# Nanobody recognition of a Rieske 2Fe-2S domain-containing protein

The target is a Rieske 2Fe-2S domain-containing protein from Myxococcota.

Target sequence: MPLRVRVCRIADVPVGEIRAFTVRGVTWPVIVVYVDGELVAVPGVCPHEDVALADGYLDGQAIICPAHAYRFDLHTGRCRHDAGLELRRYPITVIGDEIWVDLL

Starting nanobody, numbered sequentially rather than by an antibody scheme: EVQLVESGGGLVQPGGSLTLSCAASGSTISIYTMAWYRQAPGKKRELVAGIFRSGTAVYMDSVKGRFTISRDNAKNSVYLQMNSLRAEDTAVYYCAAKLPGRGYSGFQYWGQGTLVTVSS

All structures and effects described here come from computation, and none has been measured experimentally.

## CDR2 and the CDR3 contact with target Ile18

The first step gives the nanobody tyrosine in place of Phe52 and arginine in place of Ser105. Phe52 rests against target Gly56, Tyr57 and Pro66, while Ser105 lies against target Ile18, hydrogen bonding to its backbone through both main chain and hydroxyl. Predicted affinity decreases sharply, and the starting design remains the current lead. The variant cannot be placed reliably on the target; either larger side chain might crowd the interface.

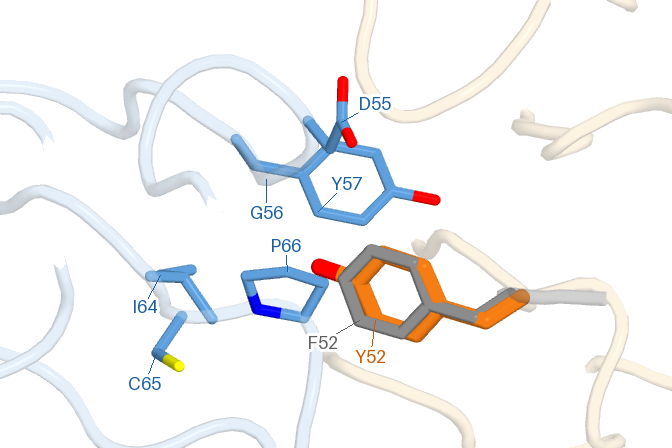
Tyrosine (orange) in place of Phe52 (gray), laid onto the earlier pose, with target residues in blue, including Gly56, Tyr57 and Pro66. Throughout, dashed lines are the polar contacts of just the one model drawn; the text counts only contacts that most of the models share.

Next come threonine in place of Ser54, which has no lasting target contact, and alanine in place of Ser105, the partner of target Ile18. The pair is predicted to weaken binding greatly. No dependable binding geometry emerges. Losing the hydroxyl at 105 is a plausible cause, although the swaps are not separated.

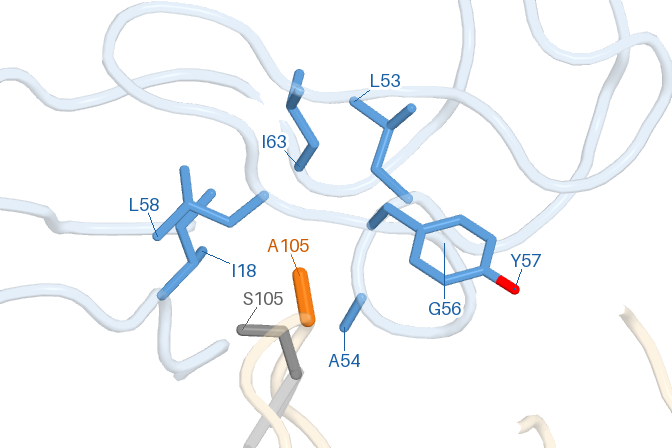
Alanine in place of Ser105, with target residues including Ile18, Ala54 and Gly56.

Tyrosine in place of Ile51 is then combined with tyrosine in place of Gly106. The Ile51 backbone hydrogen bonds to target Tyr57, and Gly106 grazes target Glu17. This variant is expected to be a weaker binder. Its placement is uncertain, and either position may have too little room for a ring.

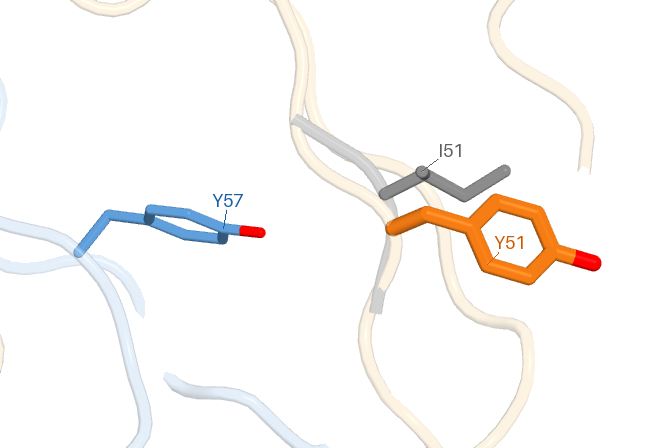
Tyrosine in place of Ile51, with target Tyr57.

A single swap, leucine in place of Ser105, again alters the residue bonded to target Ile18. It is predicted to destabilize the complex severely, and the new contacts cannot be assigned. Leucine adds bulk and has no hydroxyl to offer the target backbone, and either property could account for the loss.

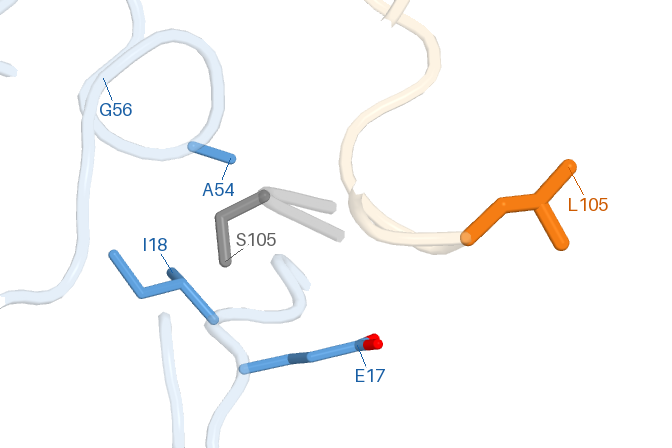
Leucine in place of Ser105, laid onto the earlier pose beside target Glu17, Ile18, Ala54 and Gly56.

The following step pairs leucine in place of Ser105 with threonine in place of Gly103, whose main chain bonds to that of target Ala20. A large decrease in predicted affinity results, with no well-defined complex. Since leucine alone has a similar effect, little can be inferred about threonine.

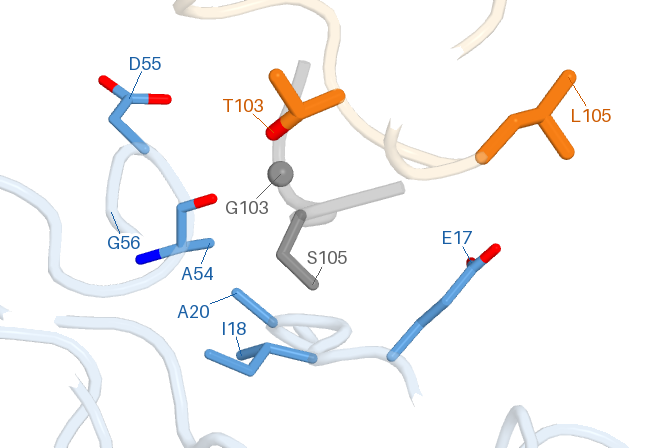
Leucine in place of Ser105 and threonine in place of Gly103, laid onto the earlier pose near target Ile18, Ala20 and Asp55.

Tyrosine in place of Ser105 puts an aromatic side chain at the contact with target Ile18. The nanobody is expected to be a much weaker binder, and its orientation is unresolved. Tyrosine has a hydroxyl, but carries it on a long, rigid side chain that probably cannot fit where serine does.

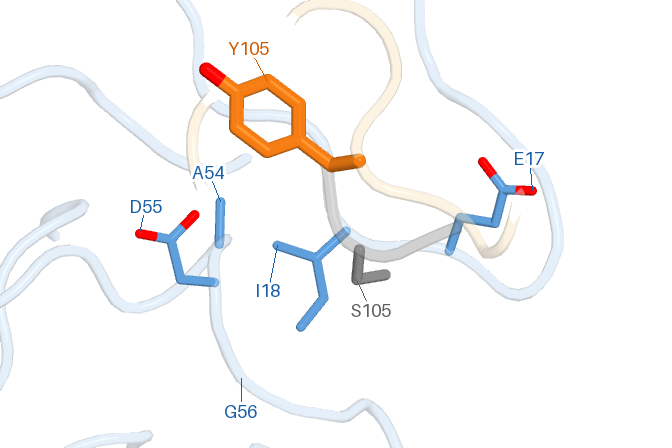
Tyrosine in place of Ser105, overlaid on the earlier pose near target Glu17, Ile18 and Ala54.

## CDR3 and CDR1 along target Ala54 to Tyr57

Nanobody Lys98, at the base of CDR3, hydrogen bonds to the backbone of target Asp55 and Gly56. Serine in place of Lys98 is predicted to weaken binding markedly. No trustworthy arrangement of the two proteins is found. Lysine's long chain can deliver a charged hydrogen-bond donor to backbone carbonyls, which serine is probably too short to reach.

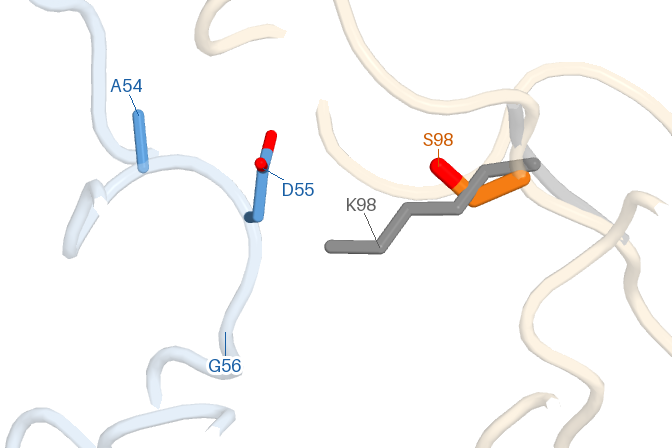
Serine in place of Lys98, laid onto the earlier pose beside target Ala54, Asp55 and Gly56.

The next step introduces leucine in place of Met34, in CDR1, and glycine in place of Ser105. Met34 bonds through its backbone to target Tyr57, and Ser105 bonds to target Ile18. Predicted affinity increases greatly, and both swaps pass into the current lead.

Leu34 keeps the bond to Tyr57, whereas Gly105 only brushes target Ile18 and Ala54. Nanobody Lys98 moves a hydrogen bond from the Asp55 backbone to that of Ala54 and now lies against Asp55. Framework Leu47 gains contact with target Asp59, while Gly103 loses its bond to target Ala20. Glycine's small size and flexibility may let CDR3 settle differently, but the gain cannot be assigned to either swap alone.

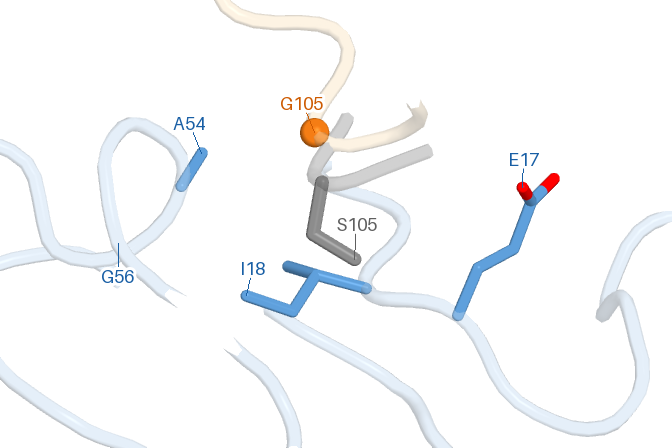
Glycine in place of Ser105, with target Glu17, Ile18, Ala54 and Gly56.

Leucine in place of Lys98 is then tried with tyrosine in place of Gly105. The lysine engages target Ala54 through Gly56, and the glycine lightly contacts Ile18 and Ala54. Together the swaps are predicted to destabilize the complex greatly, leaving its geometry uncertain. Lost hydrogen bonds at 98 and added bulk at 105 could each be responsible.

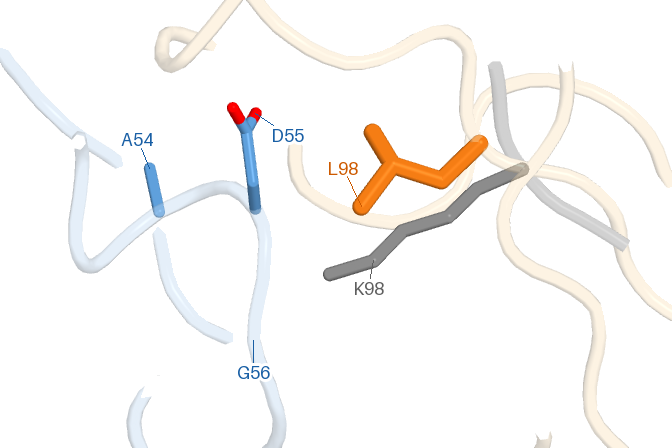
Leucine in place of Lys98, with target Ala54, Asp55 and Gly56.

Phenylalanine in place of Pro100 changes a CDR3 residue that sits against target Asp55. Predicted affinity decreases. Phe100 still meets Asp55, and nanobody Val58 gains contact with target Ala69, so the contacts do not explain the loss. Proline may help by restraining the loop.

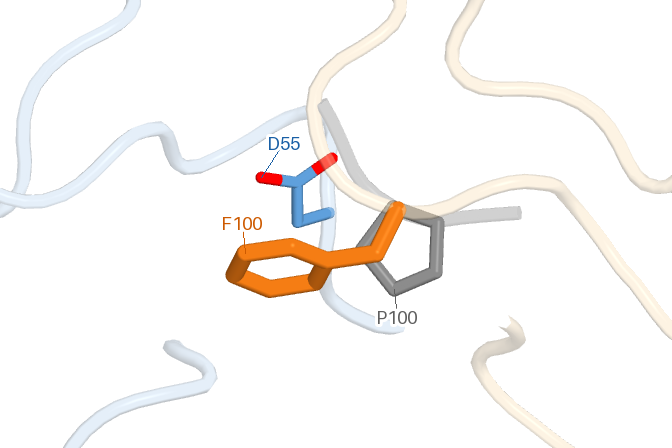
Phenylalanine in place of Pro100, with target Asp55.

Further along CDR3, proline in place of Gly105 alters the residue skimming target Ile18 and Ala54. The result is expected to be a far weaker binder and has no reliably modelled position. Proline restricts backbone angles and lacks an amide hydrogen, so it may exclude a loop shape available to glycine.

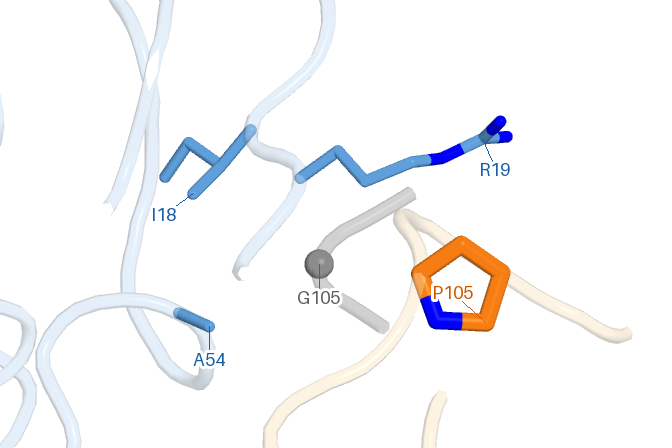
Proline in place of Gly105, with target Ile18, Arg19 and Ala54.

## The edges of the interface

In CDR2, Thr56 makes only glancing contact with target Ala69. Isoleucine in place of Thr56 is predicted to strengthen binding and joins the current lead. Ile56 reaches target Ala67, His68 and Ala69, though all lightly. A larger, nonpolar side chain plausibly covers this target loop more fully.

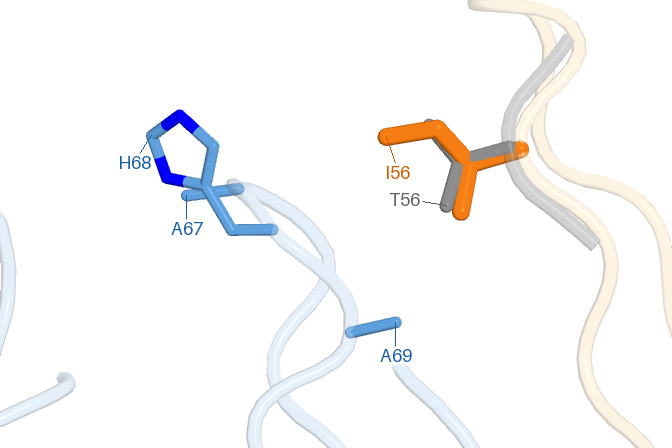
Isoleucine in place of Thr56, with target Ala67, His68 and Ala69.

Tyrosine in place of Gly105, the light contact with target Ile18 and Ala54, is now tested alone. Predicted affinity decreases steeply. Despite its size, Tyr105 merely grazes target Ile18 and Arg19, suggesting that the ring disturbs the loop without finding useful packing in return.

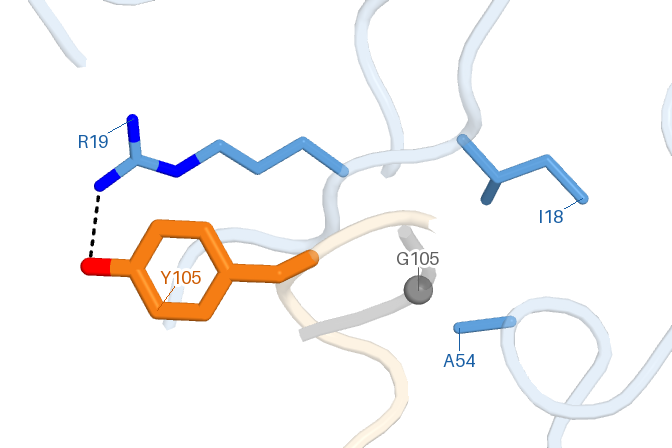
Tyrosine in place of Gly105, with target Ile18, Arg19 and Ala54.

## The surroundings of target Tyr57

Methionine in place of Leu34 restores the original residue at a backbone contact with target Tyr57. It comes with glycine in place of Arg102, which has no persistent target partner. The combination is predicted to weaken binding. Neither position changes its contacts, leaving the cause unclear. Leucine may pack better within the nanobody, or another glycine may make CDR3 too mobile.

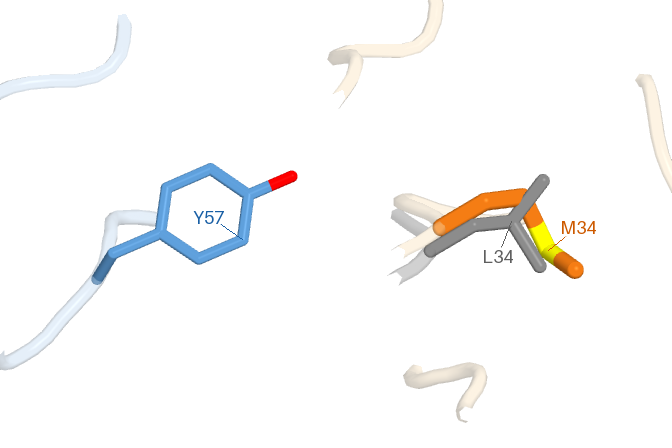
Methionine in place of Leu34, with target Tyr57.

Leucine in place of Ile51 changes the branching of another residue whose backbone bonds to target Tyr57. This swap is predicted to stabilize the complex, and the variant becomes the current lead. The same bond persists, so no new contact accounts for the gain. Leucine may fit the nanobody's interior in a way that positions CDR2 more favorably.

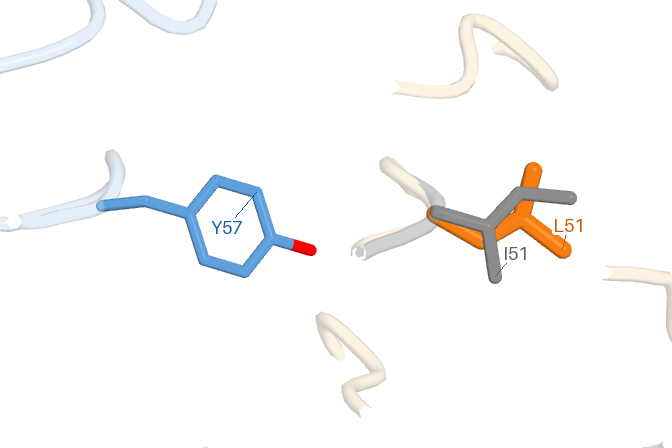
Leucine in place of Ile51, with target Tyr57.

The neighboring Phe52 now lies against target Gly56, Tyr57, Ile64, Cys65, Pro66 and Ala69. With leucine in place of Phe52, predicted affinity is essentially unchanged, and the current lead keeps phenylalanine. Leu52 retains only the contacts with Tyr57 and Pro66, suggesting that hydrophobic contact with these residues supplies most of what the position contributes.

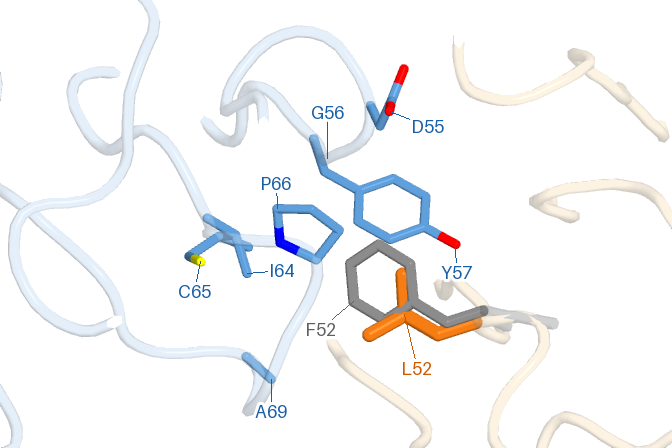
Leucine in place of Phe52, with target residues including Tyr57, Ile64 and Pro66.

Another step combines isoleucine in place of Leu34 with phenylalanine in place of Leu51, both backbone partners of target Tyr57. This design is expected to be a weaker binder and is not carried forward. Both hydrogen bonds survive, and nanobody Ala35 gains contact with Tyr57, so the interface offers no clear explanation. Poorer internal packing at either position is possible.

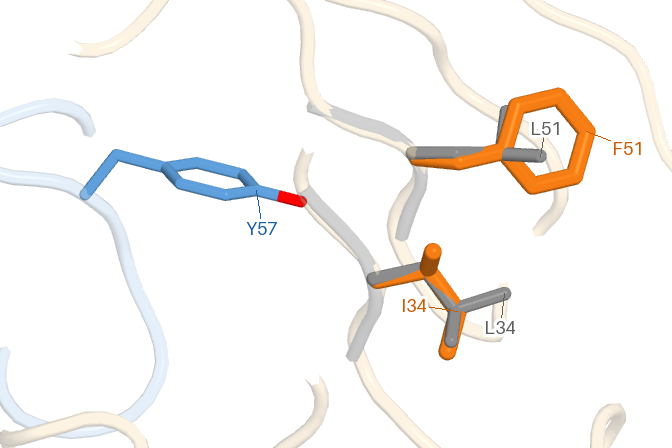
Isoleucine in place of Leu34 and phenylalanine in place of Leu51, with target Tyr57.

## The interface as a whole

The best design carries leucine in place of Met34, leucine in place of Ile51, isoleucine in place of Thr56 and glycine in place of Ser105. It is expected to be a much stronger binder than the starting nanobody, and its interface is modelled with confidence.

Final sequence: EVQLVESGGGLVQPGGSLTLSCAASGSTISIYTLAWYRQAPGKKRELVAGLFRSGIAVYMDSVKGRFTISRDNAKNSVYLQMNSLRAEDTAVYYCAAKLPGRGYGGFQYWGQGTLVTVSS

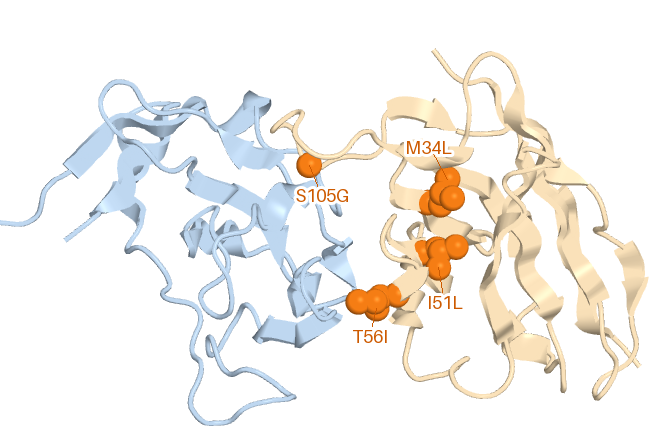
The whole final complex, with the target pale blue, the nanobody pale orange and the side chains that differ from the start as orange spheres.

The predictions favor a binder that surrounds target Tyr57. Nanobody Thr33, Leu47, Phe52, Val58 and Phe107 gather against it, while the backbones of residues 34 and 51 hydrogen bond to it. Leucine is the preferred residue among those tried at 51 and a reasonable choice at 34, where it is never tested alone. Aromatic residues at 51 warrant caution, although they appear only in paired swaps. Position 52 accepts phenylalanine or leucine, and position 56 favors nonpolar isoleucine, which rests against target His68 in the final model. Nearby, the nanobody's Tyr59 backbone bonds to target Arg71, and Asp61 forms a salt bridge with target Arg80; neither position is varied.

In CDR3, the predictions favor close contact with the target's backbone. Position 98 appears to need a long hydrogen-bond donor such as lysine to reach target Ala54 and Gly56, and proline is preferred to phenylalanine at 100, beside target Asp55. In the final model, the main chains of nanobody Tyr104 and Gly106 pair with those of target Ala20 and Ile18. Between them, the favored residue at 105 is glycine. Bulky side chains and proline are best avoided there, and even alanine is suspect.